# Reshaping a minibinder against a flavodoxin-like protein

The starting design was a 93-residue minibinder that laid its strands across the helices of a flavodoxin-like domain-containing protein from Gammaproteobacteria, with its tail reaching into neighbouring loops.

Target: MAKLNLVVGSMLGAAEYVADHVANLLEQAGHQTRIHNPAKLAEVLDDAGSILLVVTSTHGAGDVPDNLQPFAKDLAEQHPDLNSLKYGVIALGDSSYDTFCQGGKTLDRMLAECGASRIGERLDIDVTQHEIPEDAAEVWIRDWMTMIA

Starting binder: QKIRLNATMIVGSGASIDEIKEEIKKEAEEFLKSLDPKKIENIIITVKVIRKDKLNEPDGYEKYRVLVYPKKDENGNWYFEVKVYFSSREDYQ

The two are predicted to dock like this:
């Protein structure tokens, strides 16, 4: 059994209900979850030994969504030592843009630059190919869960 | 069993998002009365909501997402947890 902190980057969009869907799957498997929306870096880091799961769309010209911007800004400004933090990333995007899933890619890079270790691969969900992105995330999270035990 | 559904709902022109969410939740709970939570893995419903003054507008609808999960309460009794999300047109750029 693991403790997971999910941070959500979306305003009135799919990342909110994708995060809720995967949180339910993690809990059905016996894990504890907490969803942060809006996320604050200090609150996530106060939960020692927890695993971080980023669930985010992309806004504007490849930007991190507004409700996740304070979390990202704190990472960039504080540059905390995250050598003991493990994480995963679920990114949502539209493949018709050059900035496809850039919000998730940016957070993936920033966490790694602070020393965090990614569990498995980032999932990039193309919303042009997935009317129900929760189903794509479900396939991924079942495999991803085997890596966190 | 996983269930995936699309539904359409017509609401009053001035209904708030919270009022619409409450109405959607009531309709979902009525549908769920015919189902056994022990046999359901999860349910996802996409709801198109059309306001009465937008009936003749082809893009005049709002989308909501309903997520339904079987859960046990403190006494071990099964129930359905129902969560409703308003989903506007999202920018994925």
């Amino acid at each position: 059994m693991a403790k997971l902190n999910l941070v959500v980057g979306s305003m009135l969009g799919a990342a909110e209900y994708v995060a809720d869907h995967v949180a339910n799957l993690l809990e059905q498997a016996g894990h504890q979850t907490r969803i942060h929306n809006p996320a604050k870096l200090a609150e996530v880091l106060d939960d020692a030994g927890s695993i971080l799961l980023v669930v985010t769309s992309t806004h504007g010209a490849g930007d991190v969504p507004d409700n996740l911007q304070p979390f990202a800004k704190d990472l960039a400004e504080q540059h905390p030592d995250l050598n003991s933090l493990k994480y995963g990333v679920i990114a949502l995007g539209d493949s018709s843009y050059d900035t496809f899933c850039q919000g998730g890619k940016t957070l993936d890079r920033m966490l790694a630059e602070c020393g965090a270790s990614r569990i498995g691969e980032r999932l990039d969900i193309d919303v042009t190919q997935h009317e129900i992105p929760e189903d794509a995330a479900e396939v991924w999270i079942r495999d991803w869960m085997t890596m966190i035990a | 069993q996983k269930i995936r559904l699309n539904a359409t709902m017509i609401v009053g022109s001035g209904a708030s998002i919270d009022e619409i969410k409450e109405e959607i939740k009531k309709e979902a709970e009525e549908f769920l009365k015919s189902l056994d939570p022990k046999k359901i893995e999860n349910i996802i419903i996409t709801v198109k909501v059309i306001r009465k003054d937008k009936l003749n507008e082809p893009d005049g609808y709002e989308k909501y997402r309903v997520l339904v999960y079987p859960k046990k309460d403190e006494n071990g009794n099964w129930y359905f947890e129902v969560k409703v999300y308003f989903s506007s047109r999202e920018d994925y750029q």

Binder residues Leu67, Tyr69 and Tyr85 covered the target helix bearing Tyr17, Asp20 and His21. The binder's Lys2, Arg4 and Arg65 paired with an acidic target patch formed by Glu134, Asp135 and Glu138.

All structures came from models, and all binding effects were predicted from them rather than measured. Each design was made from, and compared with, the best so far, called the parent.

## The acidic patch and its rim

The first design combined Lys2→Arg and Arg4→Thr. Lys2 had formed a salt bridge with target Glu138, while Arg4 lay against target Ile132 and paired with Asp135. Predicted affinity fell sharply. Arg2 reached both acids, but Thr4 only grazed Ile132, suggesting that charge nearby could not replace a long side chain at position 4.

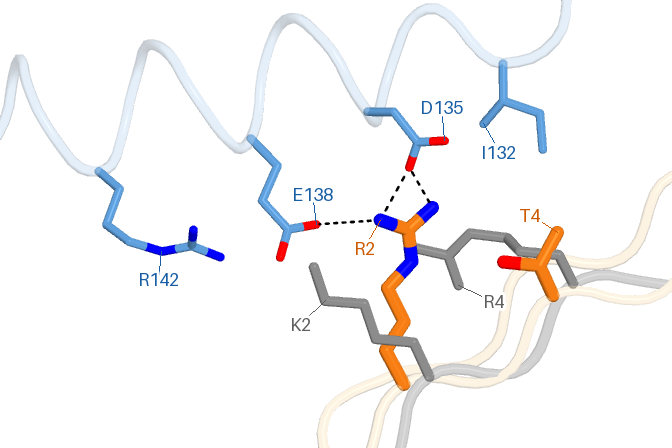
Lys2→Arg and Arg4→Thr beside target Ile132, Asp135 and Glu138, with old side chains gray, new ones orange and target residues blue. Here and below, any dashes link polar atoms that lie close in one sampled model; the text counts only contacts that most of the models share.

Asn42→Tyr and Glu90→Arg altered a contact with target His21 and hydrogen bonds to target Ser10 and Ser57, respectively. The modelled complex was about equally stable, and the parent stayed. Tyr42 added contact with target Leu25 and a hydrogen bond to Glu138, whereas Arg90 lost the serine bonds. Gain and loss may have cancelled, or both may have mattered little.

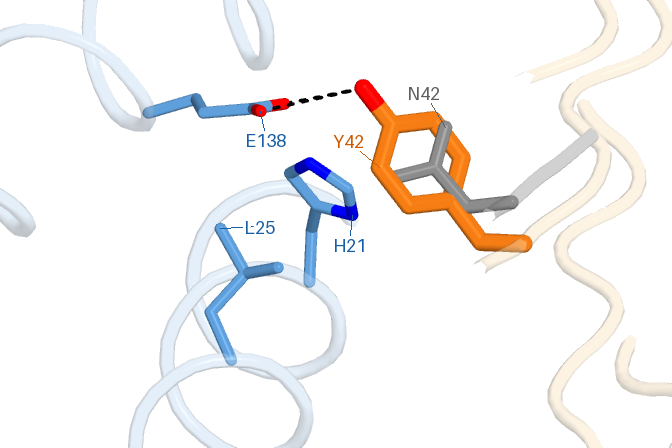
Asn42→Tyr with target His21, Leu25 and Glu138.

Next came Glu41→Trp, Ser87→Trp and Tyr92→Leu. Glu41 had paired with target Arg142, Ser87 had hardly engaged, and Tyr92 had rested on target Ser57, Leu92, Gly93 and Val127. The prediction flagged an affinity loss. Trp41 found target Leu25 and Trp87 target Tyr17, but the Arg142 pairing and Gly93 contact vanished, and binder Ile44 left target Ile132 and Glu134. The added bulk may have disturbed the fit.

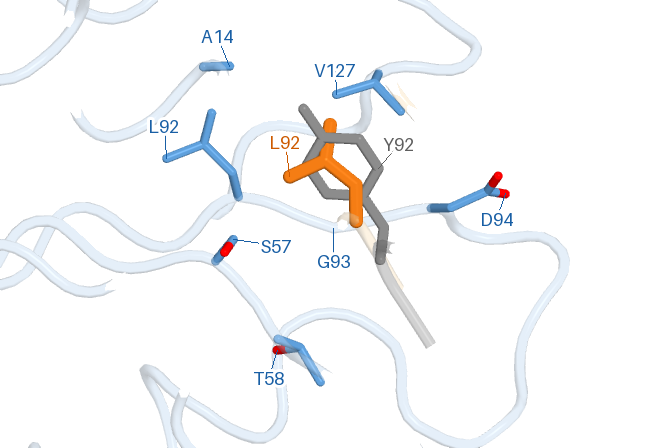
Binder Tyr92→Leu among target Ala14, Ser57, Leu92, Gly93 and Val127.

## The central helix and the adjoining loops

Tyr69→Trp and Tyr85→Phe replaced tyrosines that hydrogen-bonded to target His21 and Asp20, respectively. This binder was predicted to be tighter and became the parent. Trp69 spread over target His21, Asn24, Leu25 and Gln28, while Phe85 still covered target Glu16, Tyr17 and Asp20. Broader packing by the indole plausibly outweighed the lost hydrogen bonds, though neither change was tested alone.

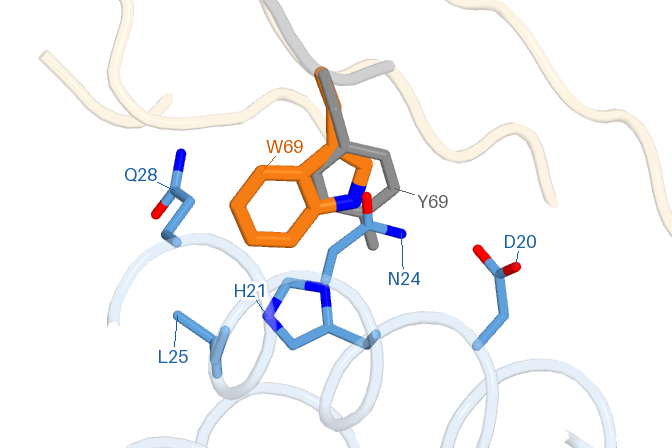
Tyr69→Trp against target His21, Asn24, Leu25 and Gln28.

Trp69→Tyr and Phe85→Tyr reversed those helix-facing changes, while Glu90→Asp shortened a residue that had no stable contact in this parent. The net effect was to reduce predicted binding. The tyrosine hydrogen bonds returned, contact with target Leu25 and Gln28 disappeared, and Asp90 remained unengaged. This again suggested that coverage of the helix mattered more than those bonds.

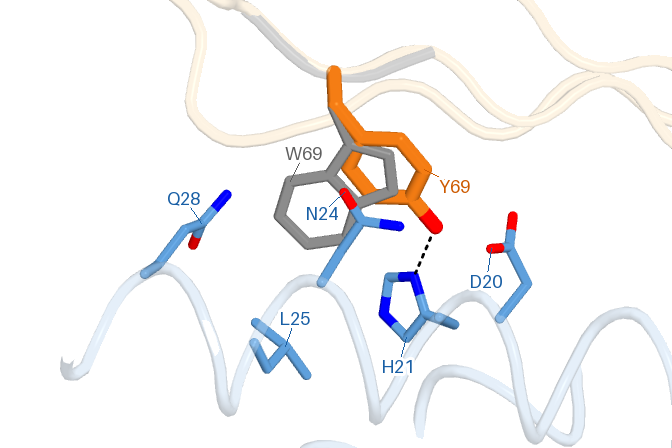
Trp69→Tyr against target His21, Asn24, Leu25 and Gln28.

Asn42→His, Tyr92→Ile and Gln93→Arg came together. Asn42 had touched target His21, Tyr92 a target pocket including Ala14, Gly93 and Val127, and Gln93 target Tyr97 and Thr99. Computed affinity rose, and all three changes were carried forward.

His42 added a hydrogen bond to target Glu138, and Ile92 kept Gly93 and Val127. Arg93 lay along target Thr58, His59 and Tyr97, bonded to the backbone of Gly60, and paired its own backbone with those of Thr58 and Asp94. Binder Glu90 also re-engaged. A better-seated tail was a plausible cause, but the credit could not be divided.

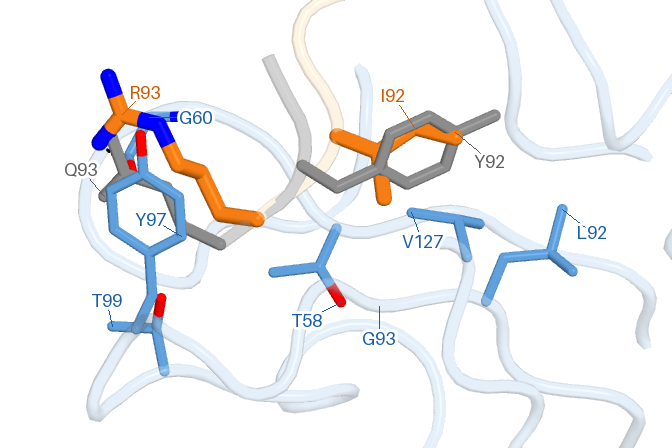
Gln93→Arg and Tyr92→Ile among target Thr58, Gly60, Gly93, Tyr97 and Val127.

Glu41→Tyr and Leu67→Phe changed a residue now only brushing target Gln28 and another seated on target Tyr17, Asp20 and His21. The complex was predicted to be much less stable. Tyr41 made a backbone hydrogen bond to Gln28, Phe67 exchanged Asp20 for target Glu134, and binder Ile44 lost Glu134. The ring may have crowded a site that suited leucine.

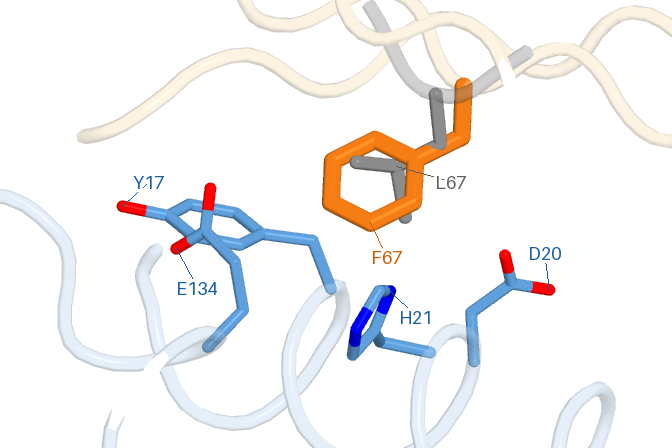
Leu67→Phe with target Tyr17, Asp20, His21 and Glu134.

## The binder's tail

Phe86→Tyr, Glu90→Gln and Asp91→Glu followed. Phe86 had leaned on target Leu12, Glu90 had hydrogen-bonded to target Ser10, Ala14, Ser57 and His59, and Asp91 had skimmed the surface. The prediction indicated little effect on affinity, so the parent was retained. Tyr86 kept Leu12, Gln90 disengaged, and Glu91 bonded to target Tyr97. Either new bonds compensated, or Glu90's network was worth less than it appeared.

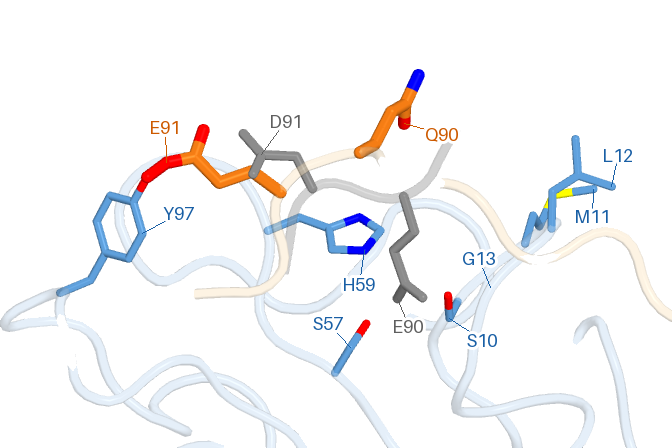
Glu90→Gln and Asp91→Glu near target Ser10, Ser57, His59 and Tyr97.

His42→Leu, Ser87→Trp and Arg93→Ser replaced the histidine bonded to target Glu138, a scarcely engaged serine, and the arginine lying along target Thr58 and His59. The binder was expected to be far looser. Leu42 lost the hydrogen bond, and Ser93 kept some backbone bonds but packed only against target Tyr97. Trp87's contacts with target Ala14, Tyr17 and Pro133 apparently could not make up the difference.

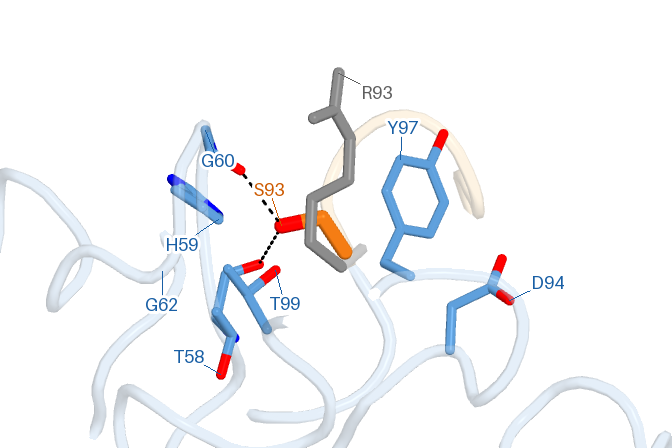
Arg93→Ser beside target Thr58, His59, Asp94 and Tyr97.

## Across the sheet and its flanking loops

Arg4→Met and Glu81→Ala changed the partner of target Ile132 and Asp135 and a residue that just reached target Asn24. Together they reduced predicted binding. Met4 preserved the Ile132 contact without the salt bridge, and Ala81 made no lasting contact. Since Glu81 had been peripheral, the missing positive charge was the likelier cause.

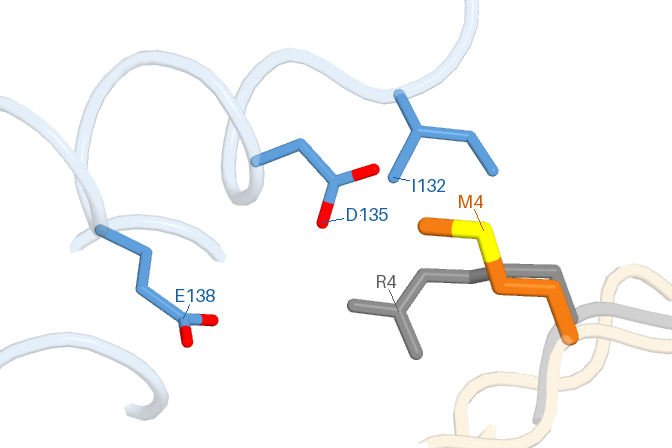
Arg4→Met with target Ile132, Asp135 and Glu138.

Lys2→Tyr and Trp69→Thr replaced the lysine paired with target Glu138 and the indole spanning the central helix. Predicted affinity dropped steeply. Tyr2 hydrogen-bonded to target Arg142 instead, and Thr69 reached only target Asn24. Lost charge pairing and lost helix coverage could both have contributed.

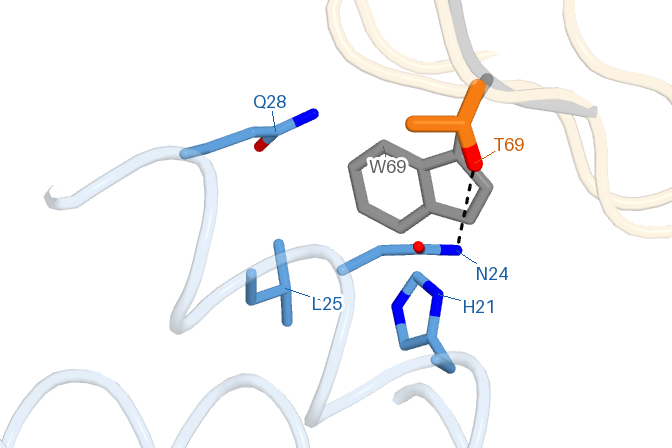
Trp69→Thr against target His21, Asn24, Leu25 and Gln28.

Another design carried His42→Tyr, Lys83→Asn and Arg93→Phe. His42 had contacted target His21 and Glu138, Lys83 had paired with target Asp20, and Arg93 had gripped the target loops. The modelled complex was far less stable. Tyr42 kept its predecessor's contacts, but Asn83 offered only a neutral hydrogen bond and Phe93 retained only target Tyr97, making these two the stronger suspects.

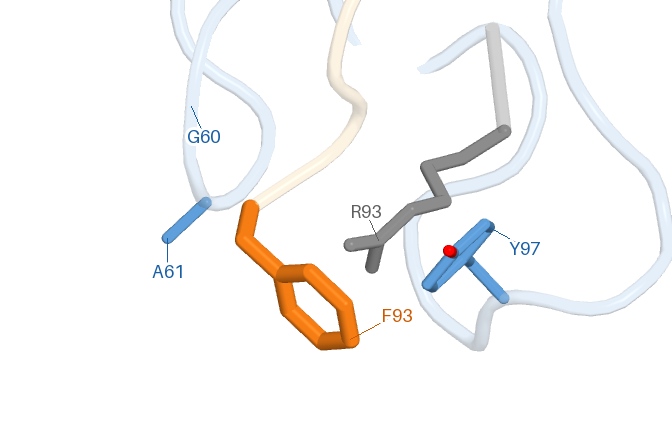
Arg93→Phe near target Gly60, Ala61 and Tyr97, with the old binder laid onto the new pose.

His42→Glu, Arg65→Met and Glu90→Lys involved the histidine beside target Glu138, the arginine touching target Tyr17, Glu131 and Glu134, and the glutamate bonded to the target serines. The calculation flagged a large affinity loss. Glu42 put negative charge near Glu138, Met65 kept only Tyr17, and Lys90 disengaged. Because earlier designs had tolerated losing Glu90's bonds, a poorer match to the acidic patch seemed the better explanation.

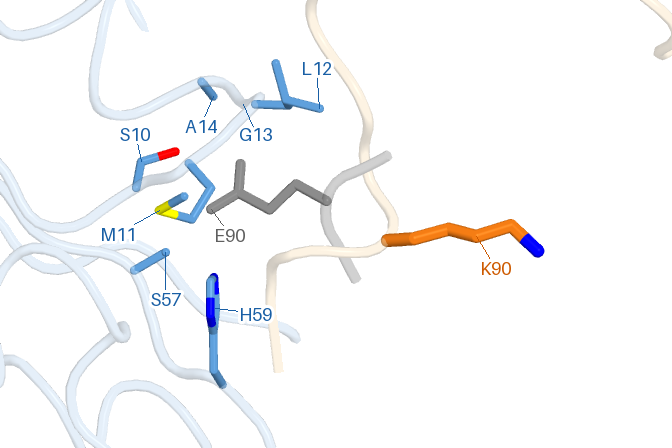
Glu90→Lys among target Ser10, Gly13, Ala14, Ser57 and His59.

His42→Asn, Trp69→Tyr and Phe85→Tyr restored starting residues at positions touching the central helix, leaving the tail sequence intact. This binder was predicted to be looser than the parent. The tyrosines regained their hydrogen bonds, but Asn42 lacked the bond to target Glu138 and Tyr69 missed target Leu25 and Gln28. The revised tail apparently had not made the helix-facing changes redundant.

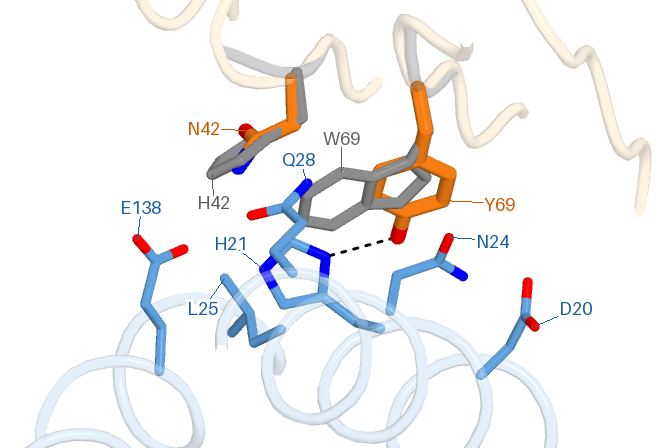
Trp69→Tyr and His42→Asn with target His21, Leu25, Gln28 and Glu138.

Lys2→Ala and Lys71→Arg altered the partners of target Glu138 and Asn24, respectively. Their effect was to weaken computed binding. Arg71 kept the Asn24 hydrogen bond, while Ala2 lost contact and binder Arg4 picked up Glu138 but left target Ile132. Removing Lys2 may therefore have cost a neighbour's packing as well as a charge.

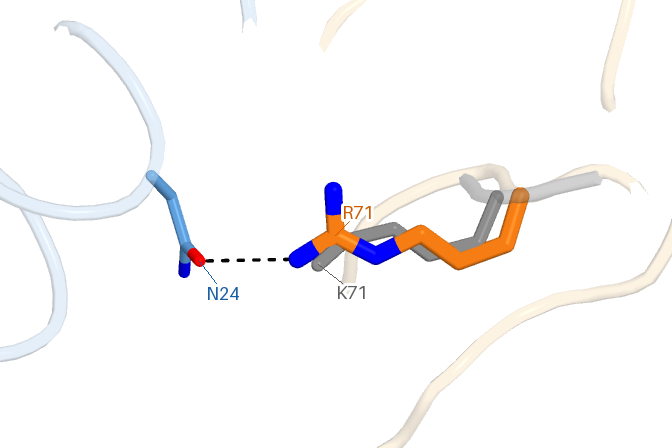
Lys71→Arg beside target Asn24.

## The acidic patch and the Val127 pocket

Arg4→Trp and Ile92→Glu replaced the arginine on target Ile132 and Asp135 and the isoleucine on target Gly93 and Val127. Predicted affinity was lowered. Trp4 touched both former partners without a salt bridge, and Glu92 left the pocket, probably because a carboxylate is costly to bury against nonpolar groups.

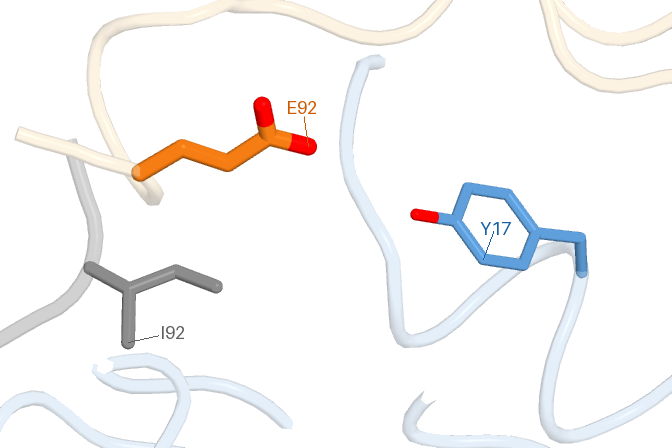
Ile92→Glu near target Tyr17, with the old binder laid onto the new pose.

Arg65→Met and Ile92→Leu changed the arginine bonded to target Glu131 and Glu134 and the same pocket isoleucine. The complex was computed to be less stable. Binder Leu92 reached target Ala14, Leu92 and Val127 and made a backbone bond with Asp94. Met65, however, kept only target Tyr17, and binder Ile44 lost target Ile132 and Glu134. A weaker hold on the acidic patch was a likely cause, although the leucine could not be cleared.

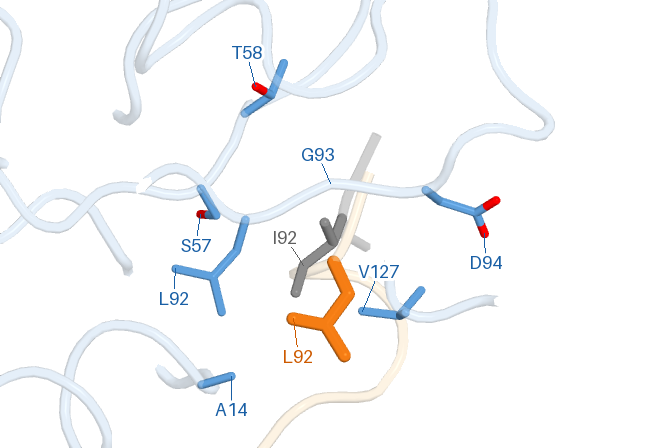
Binder Ile92→Leu among target Ala14, Leu92, Asp94 and Val127.

## The whole interface

The best design carried Asn42→His, Tyr69→Trp, Tyr85→Phe, Tyr92→Ile and Gln93→Arg. It was predicted to bind far better than the start, through a confidently modelled interface.

Final binder: QKIRLNATMIVGSGASIDEIKEEIKKEAEEFLKSLDPKKIEHIIITVKVIRKDKLNEPDGYEKYRVLVWPKKDENGNWYFEVKVFFSSREDIR

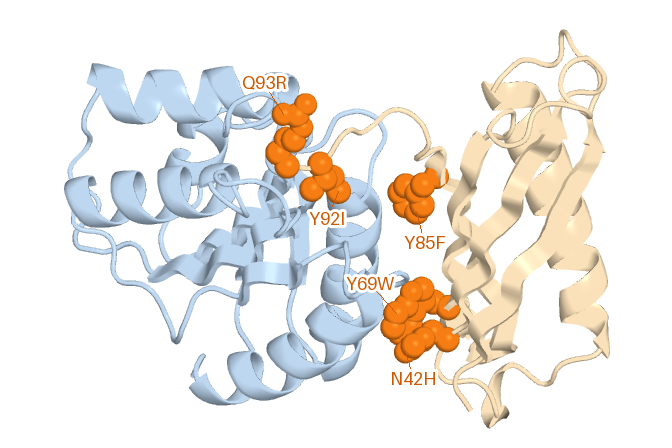
The final complex, with the target pale blue, the binder pale orange and side chains that differ from the start as orange spheres.

Along the target's central helix, the predictions favored broad but well-fitted packing from binder Trp69, Phe85 and Leu67, with Lys83 paired to target Asp20. At the acidic patch, they favored long, positive side chains at binder positions 2, 4 and 65 and a hydrogen-bond donor such as histidine at 42. In the tail, they favored nonpolar Ile92 together with Arg93, whose long side chain and backbone both engaged the target loops. Position 90 appeared more forgiving.

Because changes came in groups, these preferences remained inferences. The predictions argued against stripping positive charge from the patch, placing acids at binder positions 42 or 92, shrinking 69, replacing Arg93, or adding large rings at 41, 67 or 87, even when those rings made new contacts.